Edits to a minibinder against a Nocardia acyl-CoA-binding protein

Target, acyl-CoA-binding protein from Nocardia: MTDSQDAFEAAHADVRGLTPPPSQGVALQLYAYFQQAVVGDNTTEPPADDDSDARAKWNLWAGMKGMSRQEARSEYIALVENLKRLAGR

Starting minibinder: SEERRRRRKRLLEEILNLIVEIFKLLRELAKSPSSEEMQAFNEIINRELEDIPIEEVERYIRKVGERYGDSEKARKLIEALRKFIETLRELHR

All structures and outcomes were computed, not measured, with each effect drawn from a comparison of predicted interfaces.

Design 1. The edits were R27D and N46Y. Binder Arg27, in helix 1, hydrogen-bonded to the backbone of target Gly63 and lay against Met64. Binder Asn46, in a loop, hydrogen-bonded to the backbone of target Ser23 and touched Val26. Relative to the starting design, the pair greatly weakened the predicted association, and no reliable pose emerged. Aspartate cannot donate a hydrogen bond as arginine does, and tyrosine may have been too bulky, but either edit could have been responsible.

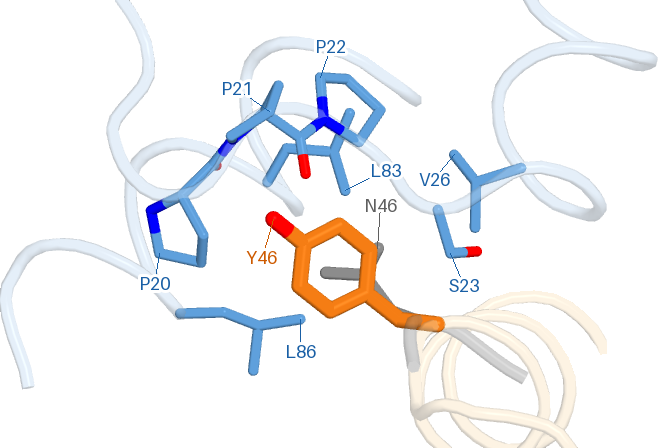
N46Y, overlaid on the earlier pose near target Ser23 and Val26, with the old side chain gray, the new one orange and target residues blue. In every panel, a dashed line is a polar contact in that particular model; some don't hold up in repeat predictions, and the text doesn't count them.

Design 2. V20W enlarged a helix 1 residue that sat against target Ala56, Asn59 and Leu60. The model suggested that this left affinity far lower than before. The binder could not be placed with confidence, probably because an indole ring did not fit where valine had met the target helix.

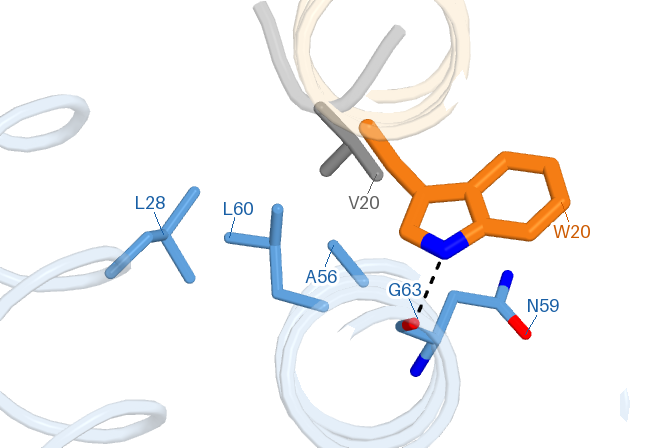
V20W beside target Ala56, Asn59 and Leu60.

Design 3. A40L changed a helix 2 alanine that had no consistent contact with the target. The variant was predicted to gain affinity and became the incumbent. Leu40 made no consistent contact either, so the interface did not explain the gain. The larger hydrophobic side chain may have steadied the binder's own fold.

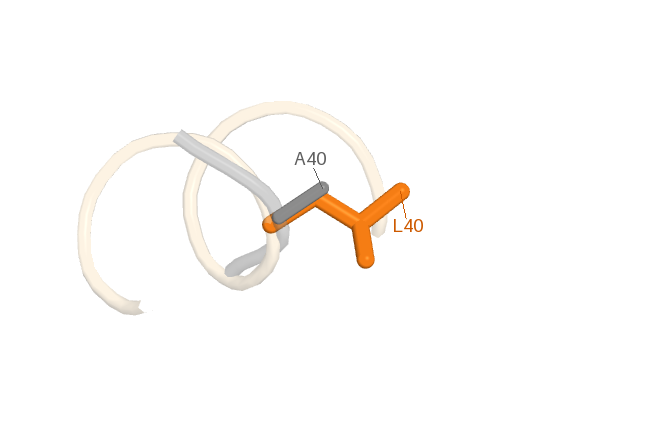
A40L, with no target residue near enough to draw.

Design 4. F23Y and R27H were made together in helix 1. Binder Phe23 rested against target Gln29 and Leu60, while Arg27 bonded to the Gly63 backbone and now touched both Met64 and Met67. Carrying these edits, the binder was about unchanged in predicted binding, and the incumbent stayed. Tyr23 kept the phenylalanine's contacts. His27 gave up the arginine's partners but hydrogen-bonded to target Gln29 and Tyr33 and leaned on the Tyr33 ring, which may have made up the loss.

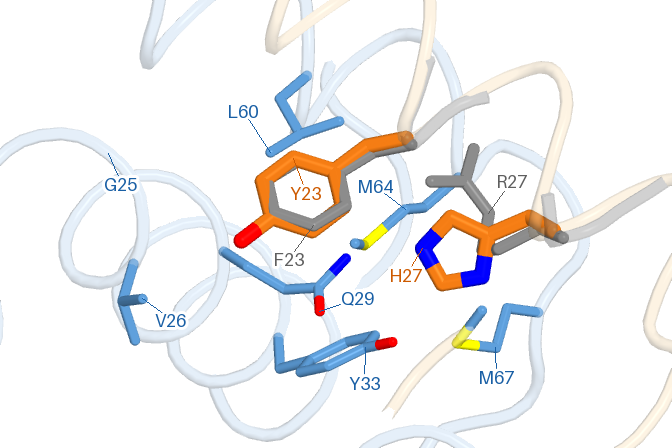
F23Y and R27H among target Gln29, Tyr33, Leu60 and Met64.

Design 5. R27Q and N46R replaced the binder residues that bonded to the target backbone at Gly63 and Ser23, respectively. Where these edits were made, computed affinity fell steeply, and the model found no dependable pose. Glutamine may have been too short to reach Gly63, or arginine too long for the space by Ser23. As in design 1, the two effects could not be separated.

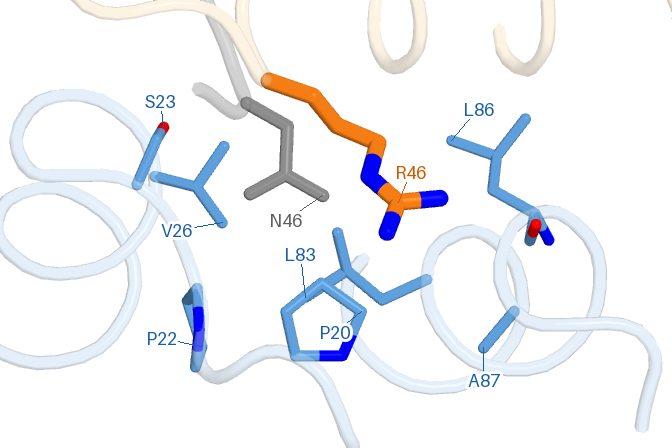
N46R near target Pro22, Ser23 and Val26.

Design 6. The edits were F23N, at the helix 1 residue lying against target Gln29 and Leu60, and N42T, at a helix 2 residue that in the incumbent touched target Leu79. The binder bearing both was predicted to engage the target more tightly, and it became the incumbent, with Leu40 retained. Asn23 hydrogen-bonded to Gln29 while still touching Leu60. Thr42 also bonded to Gln29 and met Val26 as well as Leu79. Small polar side chains seemed to suit the Gln29 amide, and threonine's methyl group its hydrophobic neighbours, though neither edit was tested alone.

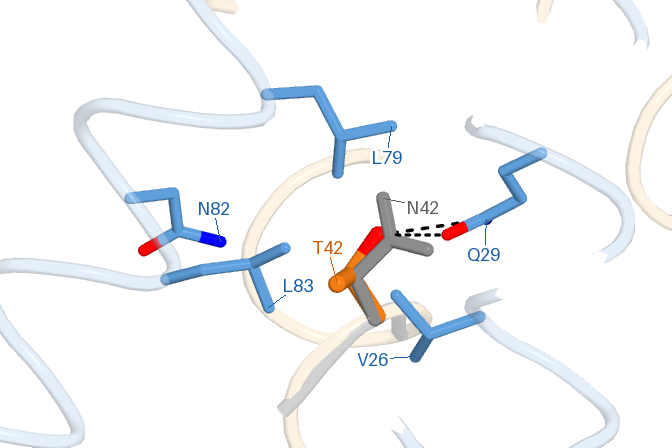
N42T among target Val26, Gln29 and Leu79.

Design 7. I19K put a charge at a helix 1 position that only grazed target Gly25 and Leu28. Relative to the incumbent, it severely weakened the predicted association, leaving no trustworthy pose. Lysine would probably have been partly buried without a countercharge, and it may also have disturbed packing within the binder.

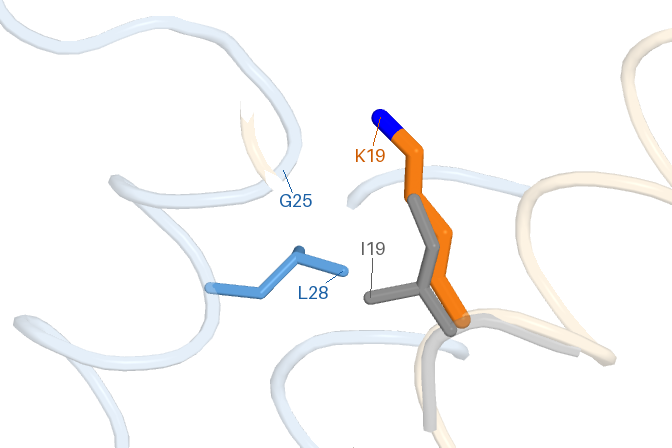
I19K, overlaid on the earlier pose beside target Gly25 and Leu28.

Design 8. L49F altered a loop residue in faint contact with target Gln24 and Gly25. The model suggested that affinity remained about where it was, so the edit was not kept. Phe49 lay more fully against both residues. Binder Leu16 and Ile19 also settled against target Leu28, and Leu16 reached Ser52. There was apparently room for a ring, but the added contact brought no clear benefit.

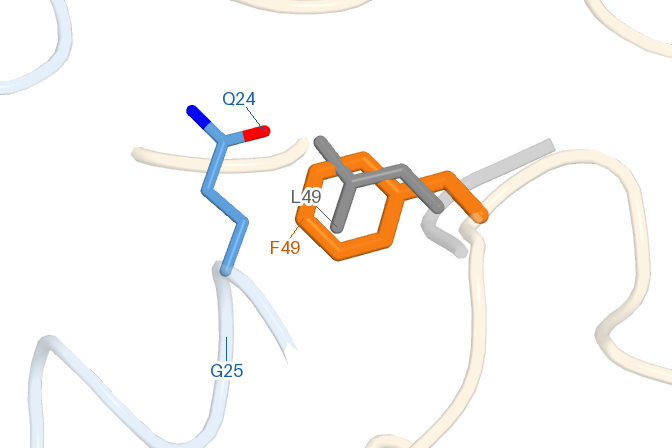
L49F beside target Gln24 and Gly25.

Design 9. R27E was combined with I45T. Binder Arg27 contacted target Gly63 and Met64. Ile45, in helix 2, covered target Gly25 and Val26 and hydrogen-bonded through its backbone to Ser23. The variant was predicted to lose much of its affinity, and its placement was uncertain. Glutamate could not donate to the Gly63 backbone, and threonine offered less hydrophobic surface to Val26, so either edit might have sufficed.

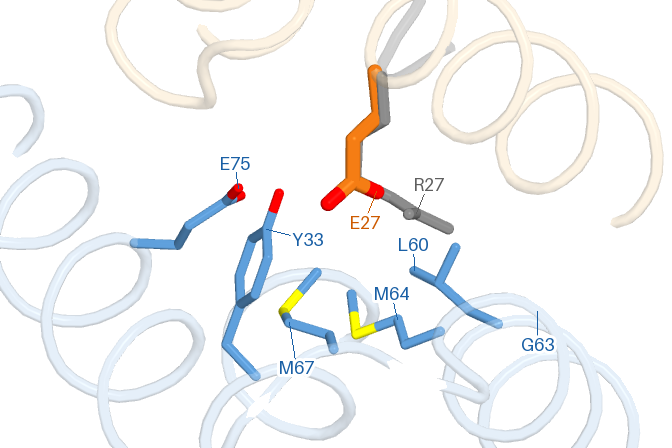
R27E, overlaid on the earlier pose near target Gly63, Met64 and Glu75.

Design 10. N23Q lengthened the binder residue that bonded to target Gln29 and touched Leu60, while R27T shortened the one that reached Gly63 and Met64. Carrying both, the binder was badly impaired in predicted binding. The pose shifted, with Gln23 bonding to target Gln29 and Tyr33, and Thr27 to Glu75. Binder Lys9 and Leu16 found new partners, but Glu13, Leu16 and Val20 lost their contacts with target Ser52, Gln24 and Ala56, respectively. The new hydrogen bonds apparently did not repay the displacement of helix 1.

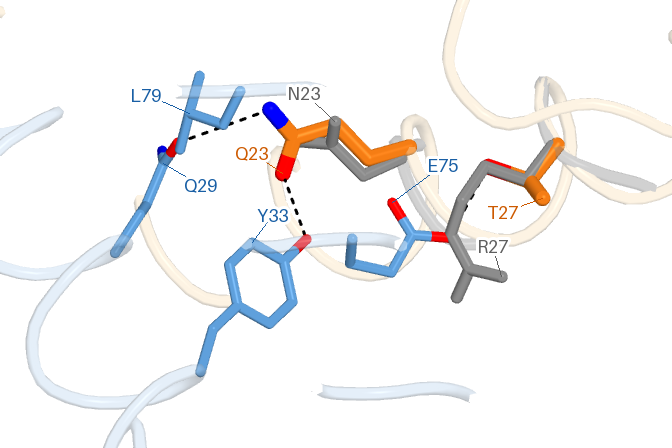
N23Q and R27T near target Gln29, Tyr33 and Glu75, with the old binder overlaid on the new pose.

Design 11. E43R reversed the charge of a helix 2 residue that touched target Leu86 and, in the starting design, had formed a salt bridge with Arg85. With this edit, computed affinity dropped sharply. Arg43 still touched Leu86, and binder Leu16 gained contact with target Leu28, so lost packing was not the explanation. Repulsion from the nearby target Arg85 and Arg89 was a plausible cause.

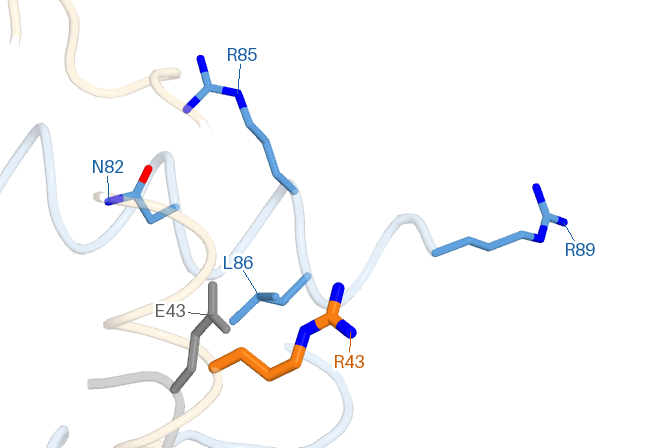
E43R near target Arg85, Leu86 and Arg89.

Design 12. R67K exchanged one basic residue for another in helix 3, at a position without lasting target contact. The binder bearing it was expected to engage the target about as tightly as the incumbent, which stayed. Lys67 likewise remained clear of the target, so a swap that preserved charge probably had little to affect.

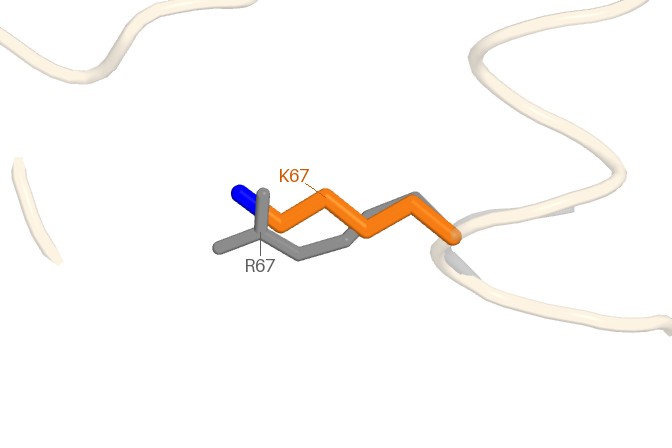
R67K, with no target residue within drawing range.

Design 13. I19L substituted an isomer for the binder isoleucine that brushed target Gly25 and Leu28. Relative to the incumbent, it greatly weakened the modelled association. Leu19 skimmed only Gly25. Binder Asn46 gained a hydrogen bond to target Ser23, but Arg27 lost Gly63 and Met64, and Thr42 lost Val26. Since both lysine and leucine fared poorly here, isoleucine's particular shape probably helped hold the binding helices in position.

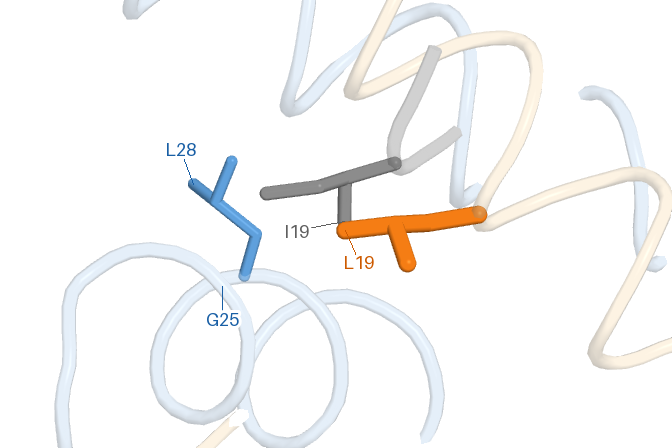
I19L beside target Gly25 and Leu28.

Design 14. Q39D and E43D placed short acidic side chains in helix 2. Binder Gln39 had touched target Asn82 and hydrogen-bonded to it through the backbone, and Glu43 had touched Leu86. The model suggested that the pair left affinity far lower. Asp39 formed a salt bridge with target Arg85 and Asp43 kept Leu86, but the pose moved. Binder Arg27 paired with target Glu75, and helix 1 lost the same contacts with Ser52, Gln24 and Ala56 as in design 10. The new charge pairs may have favored a poorer overall fit, though the blame could not be assigned to one edit.

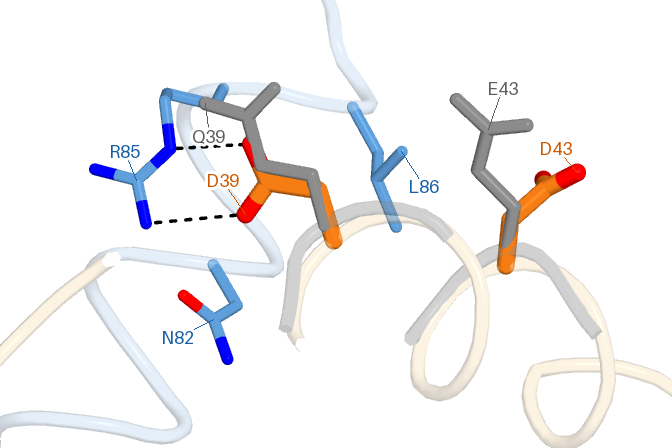
Q39D and E43D near target Asn82, Arg85 and Leu86, with the old binder overlaid on the new pose.

Design 15. F41L removed a helix 2 ring that made only glancing contact with target Gln29. The variant was predicted to suffer a large loss of affinity. Leu41 had no regular target contact, and binder Arg27 lost its bond to the Gly63 backbone. That distant effect suggested that the ring had supported the arrangement of the binder's helices.

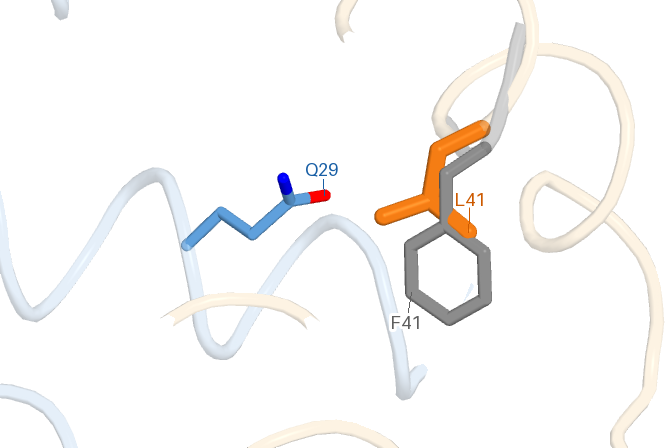
F41L beside target Gln29.

Design 16. K24T changed a helix 1 lysine that had no persistent contact with the target. Carrying it, the binder was essentially unchanged in predicted binding, and the incumbent stood. Thr24 just reached target Leu60, probably too lightly to matter.

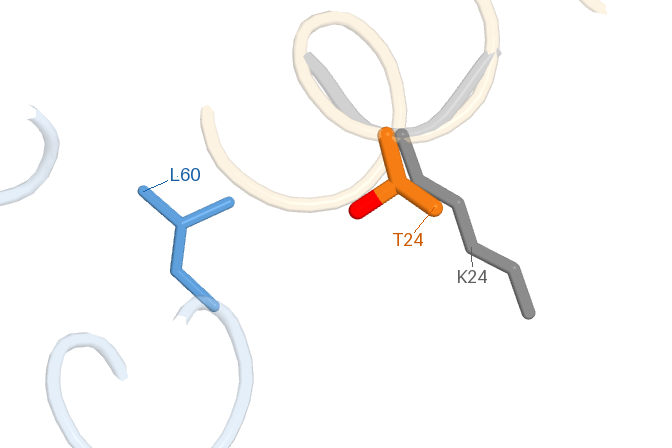
K24T beside target Leu60.

The best binder overall was design 6, carrying A40L, F23N and N42T. It had a confidently modelled interface and was predicted to bind far better than the starting design.

Final sequence: SEERRRRRKRLLEEILNLIVEINKLLRELAKSPSSEEMQLFTEIINRELEDIPIEEVERYIRKVGERYGDSEKARKLIEALRKFIETLRELHR

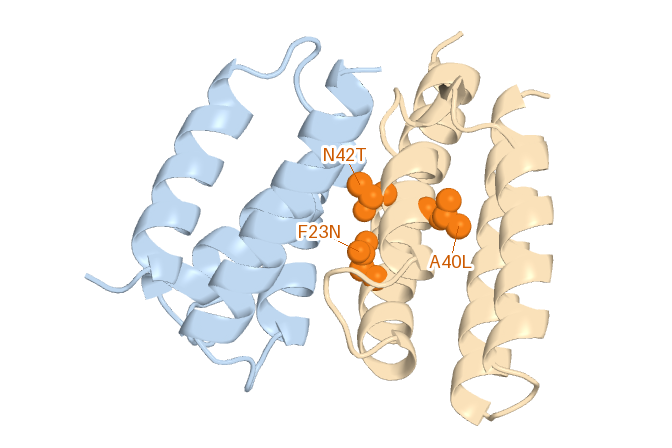
The final complex, with the target pale blue, the binder pale orange and the side chains that differ from the start as orange spheres.

The predictions favored a binder that held the target with two helices. In helix 1, they favored compact Val20 against target Ala56, Asn59 and Leu60, with Glu13 and Leu16 resting on Ser52 and Gln24. Small polar Asn23 and Thr42, as a pair, suited target Gln29. Arg27 reached the Gly63 backbone, and only histidine, accompanied by Tyr23, replaced it without loss, although position 27 was never edited alone. Along helix 2 and the following loop, the best design kept Gln39 at target Asn82, Glu43 at Leu86, hydrophobic Ile45 over Gly25 and Val26, and Asn46 bonded to the Ser23 backbone.

The predictions also favored hydrophobic Ile19, Leu40 and Phe41, which had little or no target contact and probably supported the binder's shape. They disfavored a large ring at position 20, a positive charge at position 43, lysine or even leucine at position 19, and new polar contacts that came with a displaced helix 1.